# Fitting a nanobody to a strand of Ribonuclease 3

An exposed β-strand poses two chemical problems at once. Its backbone needs precisely aligned hydrogen-bond partners, while its side chains mix hydrocarbon, which favors burial, with charge, which resists it. Such a strand, together with a neighboring loop, forms the core of this site on the DRBM domain of Ribonuclease 3 from Psychromonas ingrahamii. All structures and outcomes described here are computed, and none has been measured.

Target sequence: DPKTRLQEHLQSRKQPLPIYEVLEIKGEAHNQRFTMSCSIDGLKSVQGQGTSRRKAEQIAANKMLDSLSG

Starting nanobody sequence: QVQLVESGGGSVQAGGSLRLSCAASGSTLDNYAFGWFRQAPGKEREGVAALYSPADLIYYANSVKGRFTVSLDNAKNTVYLQMNSLKPEDTALYYCAAREGFTIRWTLPEKYDYWGQGTQVTVSA

The two are predicted to dock like this:
Amino acid sequence: DPKTRLQEHLQSRKQPLPIYEVLEIKGEAHNQRFTMSCSIDGLKSVQGQGTSRRKAEQIAANKMLDSLSG
Amino acid sequence: QVQLVESGGGSVQAGGSLRLSCAASGSTLDNYAFGWFRQAPGKEREGVAALYSPADLIYYANSVKGRFTVSLDNAKNTVYLQMNSLKPEDTALYYCAAREGFTIRWTLPEKYDYWGQGTQVTVSA
């Protein structure tokens, strides 16, 4: 789970946990698209999109993990 | 397709309370976000509060936090703004606005497609 992996990465470095925010929700109640941000201190935030809040957060977290593992 | 009509404005002394109403009609509104904006003379329209009920998202401008409460009565399709502890600087024309879905940029007027005509709130010292 990318959210758990990102949390563990930050905790091992004694850094604050990531912050997730809902940036946008589009579409009808039965077919929504969520855009979520993931922010960590000192880095440019990343975004993920998905059909639920949780899926969008997972995508954003995975993008943040990618940016950290150069 | 969405029509918004504000009411409940008026004149009150500082420290007083008013409740604004925004009656919404036209479309099924269960996936709409609602915003309250205000505009004082000589100033730009500013966001005051916003609500997106399906996700329990509620936002307030720092200047009104703790004093104003936004709510929605789904049965009546009516959005309320309860304004307590009013100050002279709250004097403005208050607008209700609506859009489908949600945006974190809730303070930006251009994100809303439907607007009411406004209701005047005047707070005297």

Numbering runs sequentially along each chain, without an antibody scheme. In the starting model, the nanobody's CDR3 pairs with the strand: Phe102 makes a backbone hydrogen bond with target Ile25, and Ile104 makes one with target Leu23. From CDR2, Tyr52 rests on target Ile25 and Leu57 on target Val22. In CDR1, Asn31 hydrogen-bonds to target Gln32 and the backbone of Gly27.

Each round makes substitutions in the binder and compares the result with the baseline, the best design so far.

## Round 1: R99Q + G101I + T103Y

This variant is expected to be a weaker binder than the start, which remains the baseline. In CDR3, Arg99 has no stable target contact, Gly101 grazes target Ile25, and Thr103 grazes Leu23 and Glu24. The variant cannot be placed reliably. Two bulkier side chains may crowd the strand pairing, although the three effects cannot be separated.

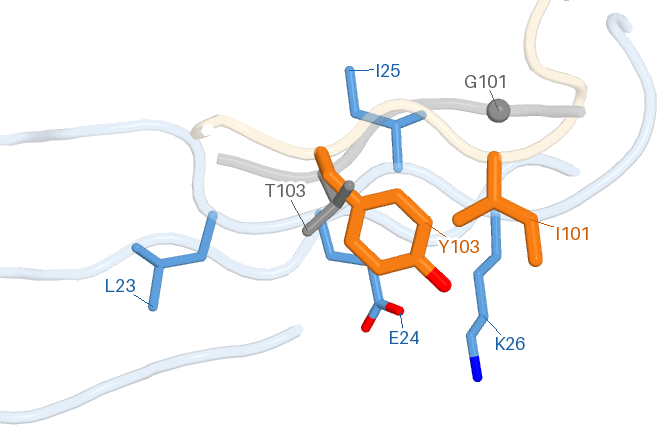
T103Y and G101I near target Leu23, Glu24, Ile25 and Lys26, with old side chains gray, new ones orange and target residues blue. Throughout, dashed lines are the polar contacts of just the one model drawn; only those that persist from model to model count as bonds in the text.

## Round 2: T28N + E100K + E110S

The prediction is for a stronger binder. Glu100 in CDR3 only brushes target Gly27, whereas Lys100 forms a salt bridge with target Glu28. Replacing a like charge with an opposite one is the likeliest source of the gain, since binder positions 28 and 110 make no lasting contact before or after. All three substitutions enter the baseline.

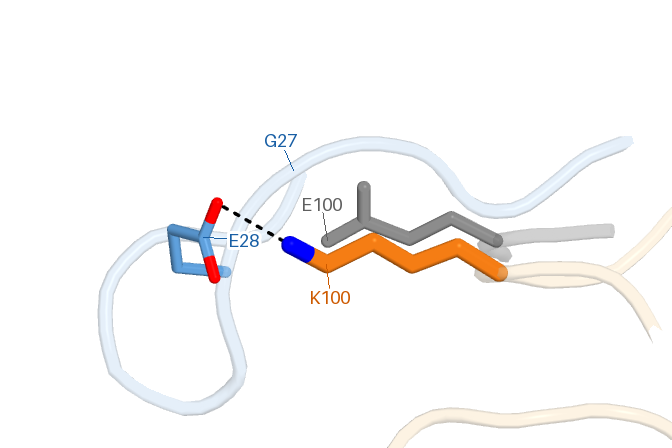
E100K beside target Gly27 and Glu28.

## Round 3: L57W + F102M + I104M

A much weaker binder is expected, and the baseline stands. The original residues form a hydrophobic patch: Leu57 covers target Val22, Phe102 covers Val22, Leu23 and Ile25, and Ile104 covers Glu21 and Leu23. The replacements are also hydrophobic, yet they yield no dependable binding geometry, which suggests that shape matters as well.

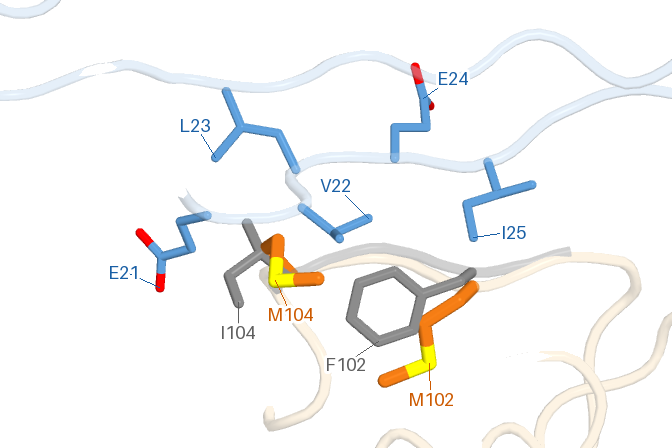
F102M and I104M, overlaid on the baseline pose, along target Glu21 to Ile25.

## Round 4: L57M + F102Y + T103N

This combination is expected to bind far more weakly and is discarded. Methionine makes the contact with target Val22 more flexible, tyrosine adds a hydroxyl to the ring lying against Val22, Leu23 and Ile25, and asparagine replaces a strand-favoring threonine. Any of these could explain why the model finds no convincing complex.

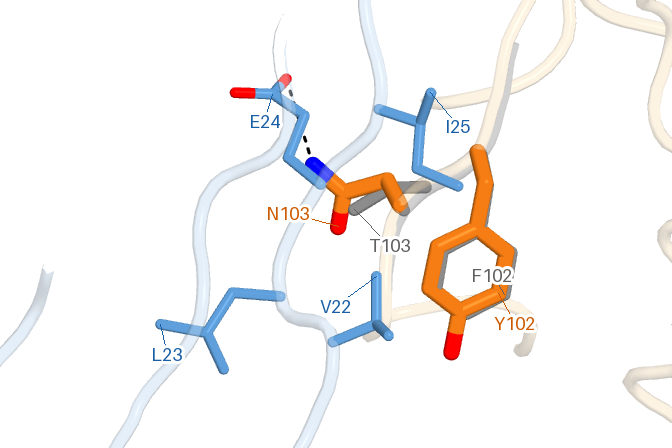
F102Y and T103N along target Val22 to Ile25.

## Round 5: L57M + F102V

The pair is expected to give a much weaker binder, so neither is kept. Both original side chains touch target Val22, and valine has too little reach to cover the three residues that Phe102 spans. Lost packing is a plausible cause, though the variant's position is too uncertain to show it.

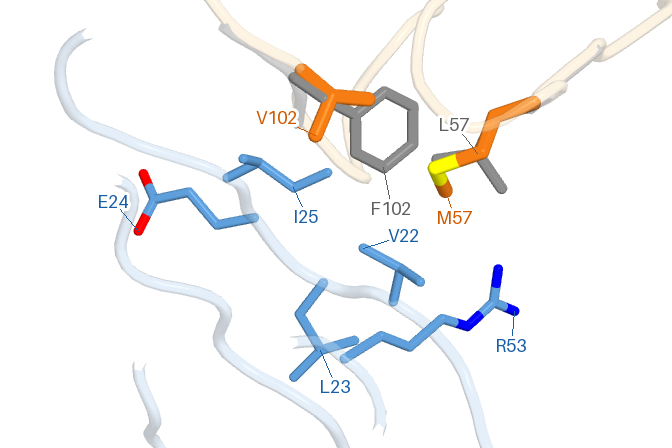
F102V and L57M, superimposed on the baseline pose, near target Val22 to Ile25 and Arg53.

## Round 6: L57Y + G101A + F102I

Predicted binding falls sharply, leaving the baseline unchanged. A larger, partly polar ring replaces Leu57 at target Val22, position 101 gains a methyl group near target Ile25, and a branched chain replaces the flat face of Phe102. No trustworthy arrangement emerges, and no single substitution can be blamed.

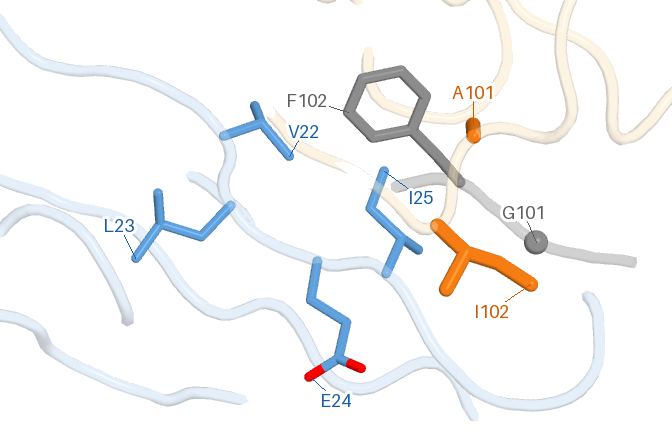
F102I and G101A next to target Val22 to Ile25.

## Round 7: N28D + F102Y

Here the design is expected to be a far weaker binder and is set aside. Binder Asn28 has no regular target contact, so suspicion falls on Tyr102, now present in two variants that cannot be docked with confidence. Its hydroxyl may lack a partner among target Val22, Leu23 and Ile25, although the added charge of Asp28 could also contribute.

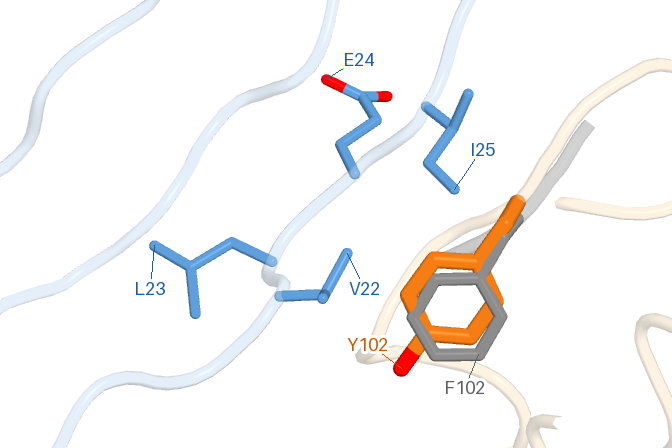
F102Y facing target Val22 to Ile25.

## Round 8: I104E

This substitution alone is expected to make a much weaker binder, and Ile104 stays. Isoleucine lies against target Leu23 and Glu21 while its backbone bonds to Leu23. Glutamate would put a negative charge beside both a hydrocarbon and another carboxylate, probably explaining why the model no longer settles on a complex.

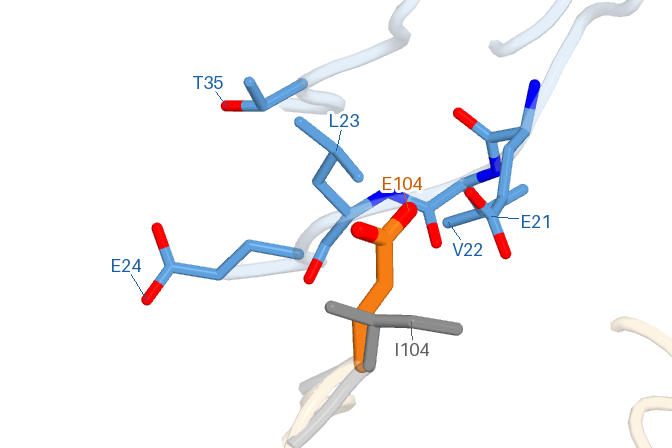
I104E, overlaid on the baseline pose, near target Glu21 to Glu24 and Thr35.

## Round 9: D30N + F102W

A stronger binder is expected, and both substitutions are carried forward. Trp102 keeps the packing on target Val22 and Ile25 and the backbone bond to Ile25. It gives up packing on Leu23 but gains a hydrogen bond to the backbone of Val22, for which the indole NH is a natural donor.

That bond probably explains the gain, though D30N, which makes no steady contact in either form, is not tested separately. If the large indole fits, bulk alone seems an unlikely objection to tyrosine.

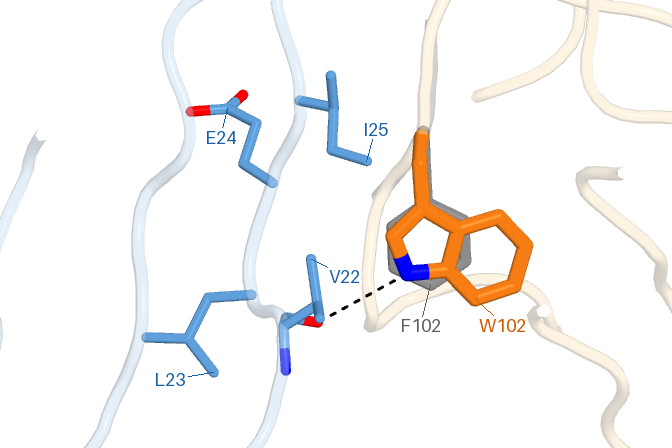
F102W against target Val22 to Ile25.

## Round 10: Y52F + L57F + K100G

The variant is expected to be a much weaker binder and is not adopted. Phe52 still packs on target Ile25 but lacks the hydroxyl with which baseline Tyr52 bonds to Gln32. Gly100 loses the salt bridge to target Glu28 and merely skims Ile25.

Phe57 keeps contact with target Val22, but Trp102 loses both its packing and its hydrogen bond there, perhaps displaced by the new ring. A new salt bridge from binder Arg99 to target Glu24 evidently does not compensate.

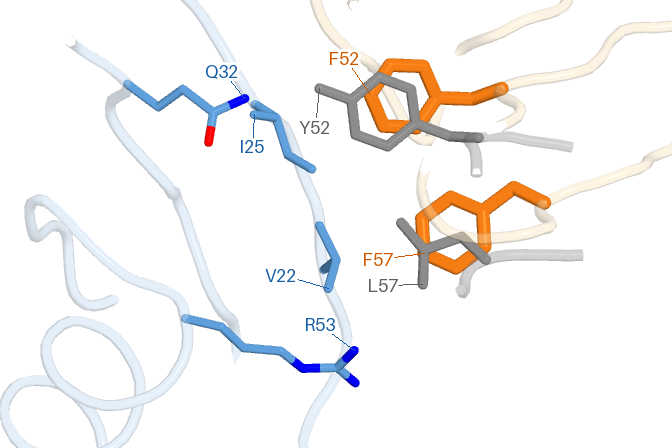
L57F and Y52F with target Val22, Ile25, Gln32 and Arg53.

## Round 11: A55E + L57F + T103K

Expected binding is far weaker, and the baseline is retained. Ala55 in CDR2 lies just within reach of target Ile25 and Arg53. Glu55 could in principle pair with Arg53, and Lys103 with target Glu24, but no credible complex supports either pairing. Phe57 may be disturbing the packing at target Val22, as suspected in round 10.

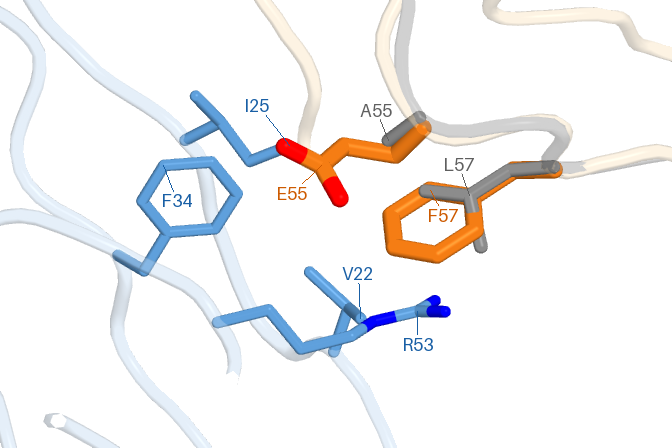
L57F and A55E, placed on the baseline pose, near target Val22, Ile25, Phe34 and Arg53.

## Round 12: N31V + W102L + T103R

These changes are rejected, with a much weaker binder expected. Baseline Asn31 touches target Ala29 and hydrogen-bonds to Gly27 and Gln32, bonds that a valine side chain cannot make. Leu102 likewise lacks the indole donor, and Arg103 adds bulk beside the strand. The orientation becomes uncertain, so their individual costs are unknown.

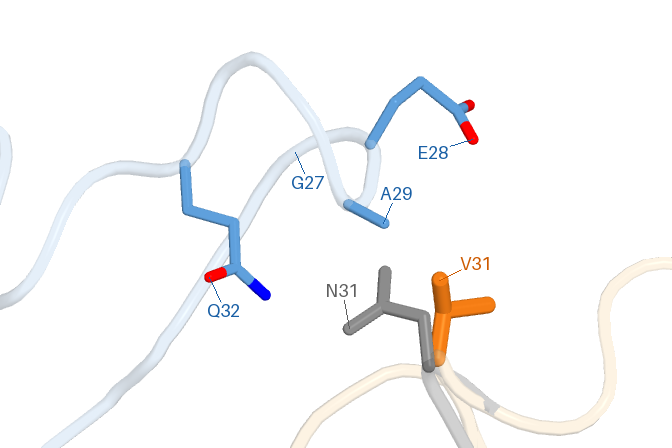
N31V, superimposed on the baseline pose, beside target Gly27, Glu28, Ala29 and Gln32.

## Round 13: Y52N + I104E

The design is expected to be a far weaker binder, and the baseline holds. Asparagine is probably too short to bridge target Ile25 and Gln32 as Tyr52 does, and Glu104 brings charge to target Leu23. The model cannot locate the binder reliably, but I104E alone has that effect in round 8, so little is learned about Asn52.

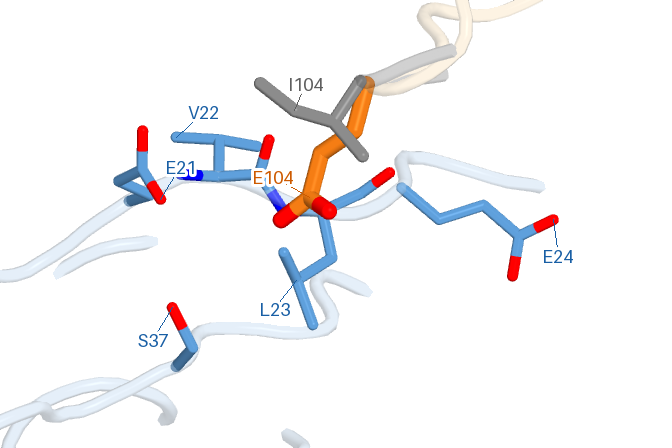
I104E, overlaid on the baseline pose, near target Glu21 to Glu24 and Ser37.

## Round 14: I104V

Valine is expected to make a weaker binder, so isoleucine is kept. Val104 preserves the packing and backbone bond with target Leu23 and also touches Glu21, so the contacts do not explain the decline. With one carbon fewer, it may simply bury less hydrophobic surface.

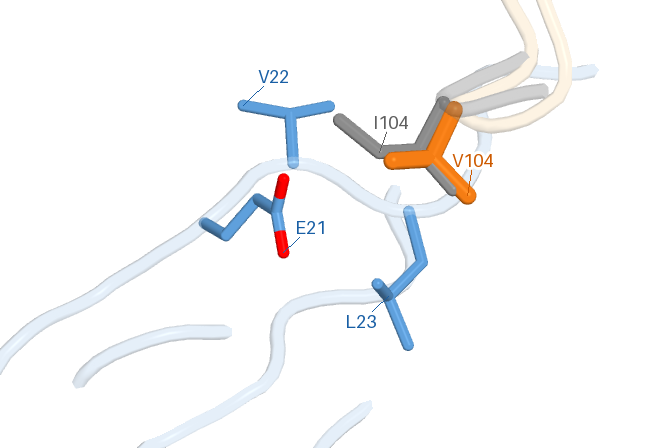
I104V beside target Glu21, Val22 and Leu23.

## Round 15: Y59F

A weaker binder is expected, and Tyr59 remains. This CDR2 residue only grazes target Glu21, and Phe59 has no persistent contact. Binder Trp102 also loses its hydrogen bond to target Val22, suggesting that the tyrosine hydroxyl helps position the interface indirectly.

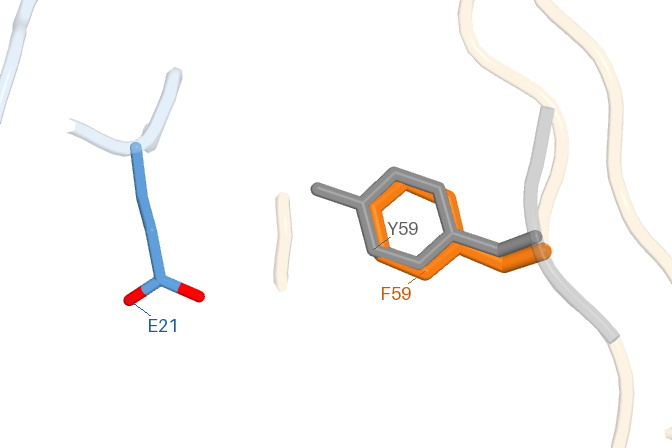
Y59F near target Glu21.

## Round 16: Y52L

This change is expected to produce a much weaker binder and is dropped. Tyr52 offers a ring to target Ile25 and a hydroxyl to Gln32. Leucine offers neither, and the complex becomes poorly defined. Together with the phenylalanine and asparagine variants, this suggests that the position needs both reach and a polar tip.

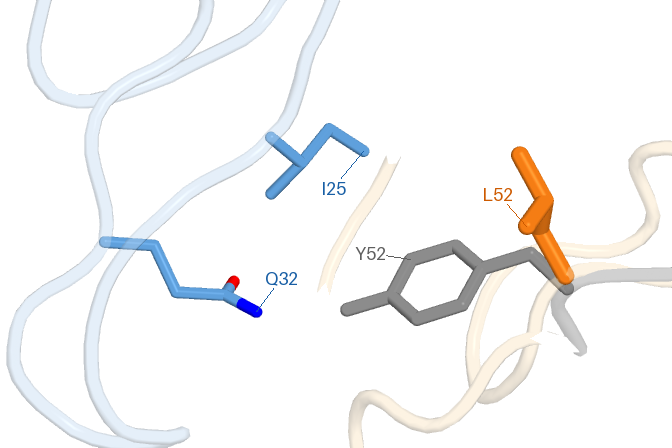
Y52L, placed on the baseline pose, with target Ile25 and Gln32.

## Round 17: A55Q

The variant is expected to be a stronger binder and becomes the baseline. Where Ala55 only brushes target Ile25 and Arg53, Gln55 packs against Phe34 and makes a backbone hydrogen bond with Arg53. Its longer, neutral side chain appears to fill unused space. The similarly sized glutamate of round 11 comes with other substitutions, so it does not reveal whether neutrality is required.

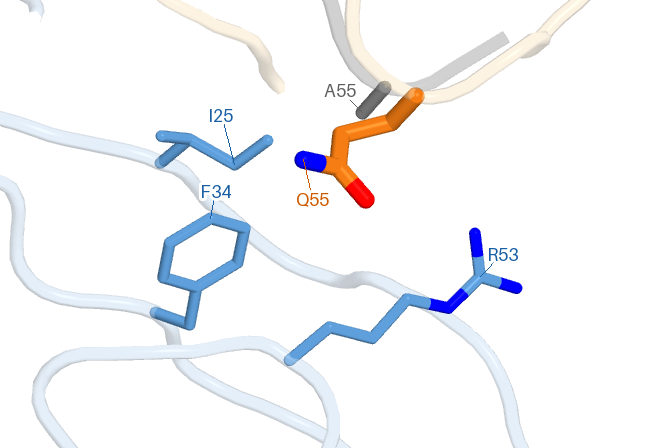
A55Q with target Ile25, Phe34 and Arg53.

## The resulting design

The best design carries T28N + D30N + A55Q + E100K + F102W + E110S. It is expected to be a much stronger binder than the start, and its interface is modelled with confidence.

Final nanobody sequence: QVQLVESGGGSVQAGGSLRLSCAASGSNLNNYAFGWFRQAPGKEREGVAALYSPQDLIYYANSVKGRFTVSLDNAKNTVYLQMNSLKPEDTALYYCAARKGWTIRWTLPSKYDYWGQGTQVTVSA

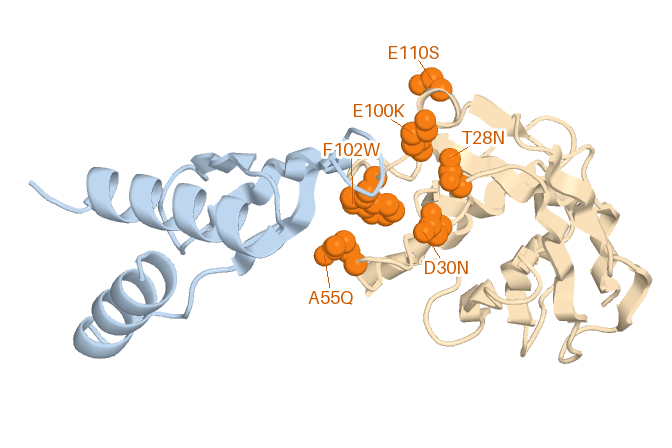
The whole final complex, with the target pale blue, the binder pale orange and side chains that differ from the start shown as orange spheres.

## What this target wants from a binder

The predictions favor a CDR3 that pairs with the backbone of target Leu23 and Ile25 and covers the strand with well-fitted hydrophobic groups. Binder position 102 suits a large aromatic, preferably tryptophan, which can also bond to target Val22. Position 104 suits isoleucine, and position 57 is best left as leucine, although it is never varied alone.

Around this core, the models favor binder Lys100 opposite target Glu28, Tyr52 spanning target Ile25 and Gln32, Asn31 bonding to target Gly27 and Gln32, and Gln55 reaching target Phe34 and Arg53. Binder Tyr59 appears to play a supporting role.

The same predictions argue against negative charge or a shorter side chain at 104, and against replacing Tyr52 or Tyr59. Less directly, they disfavor tyrosine or nonaromatic residues at 102, aromatic rings at 57, and added bulk at 101 and 103.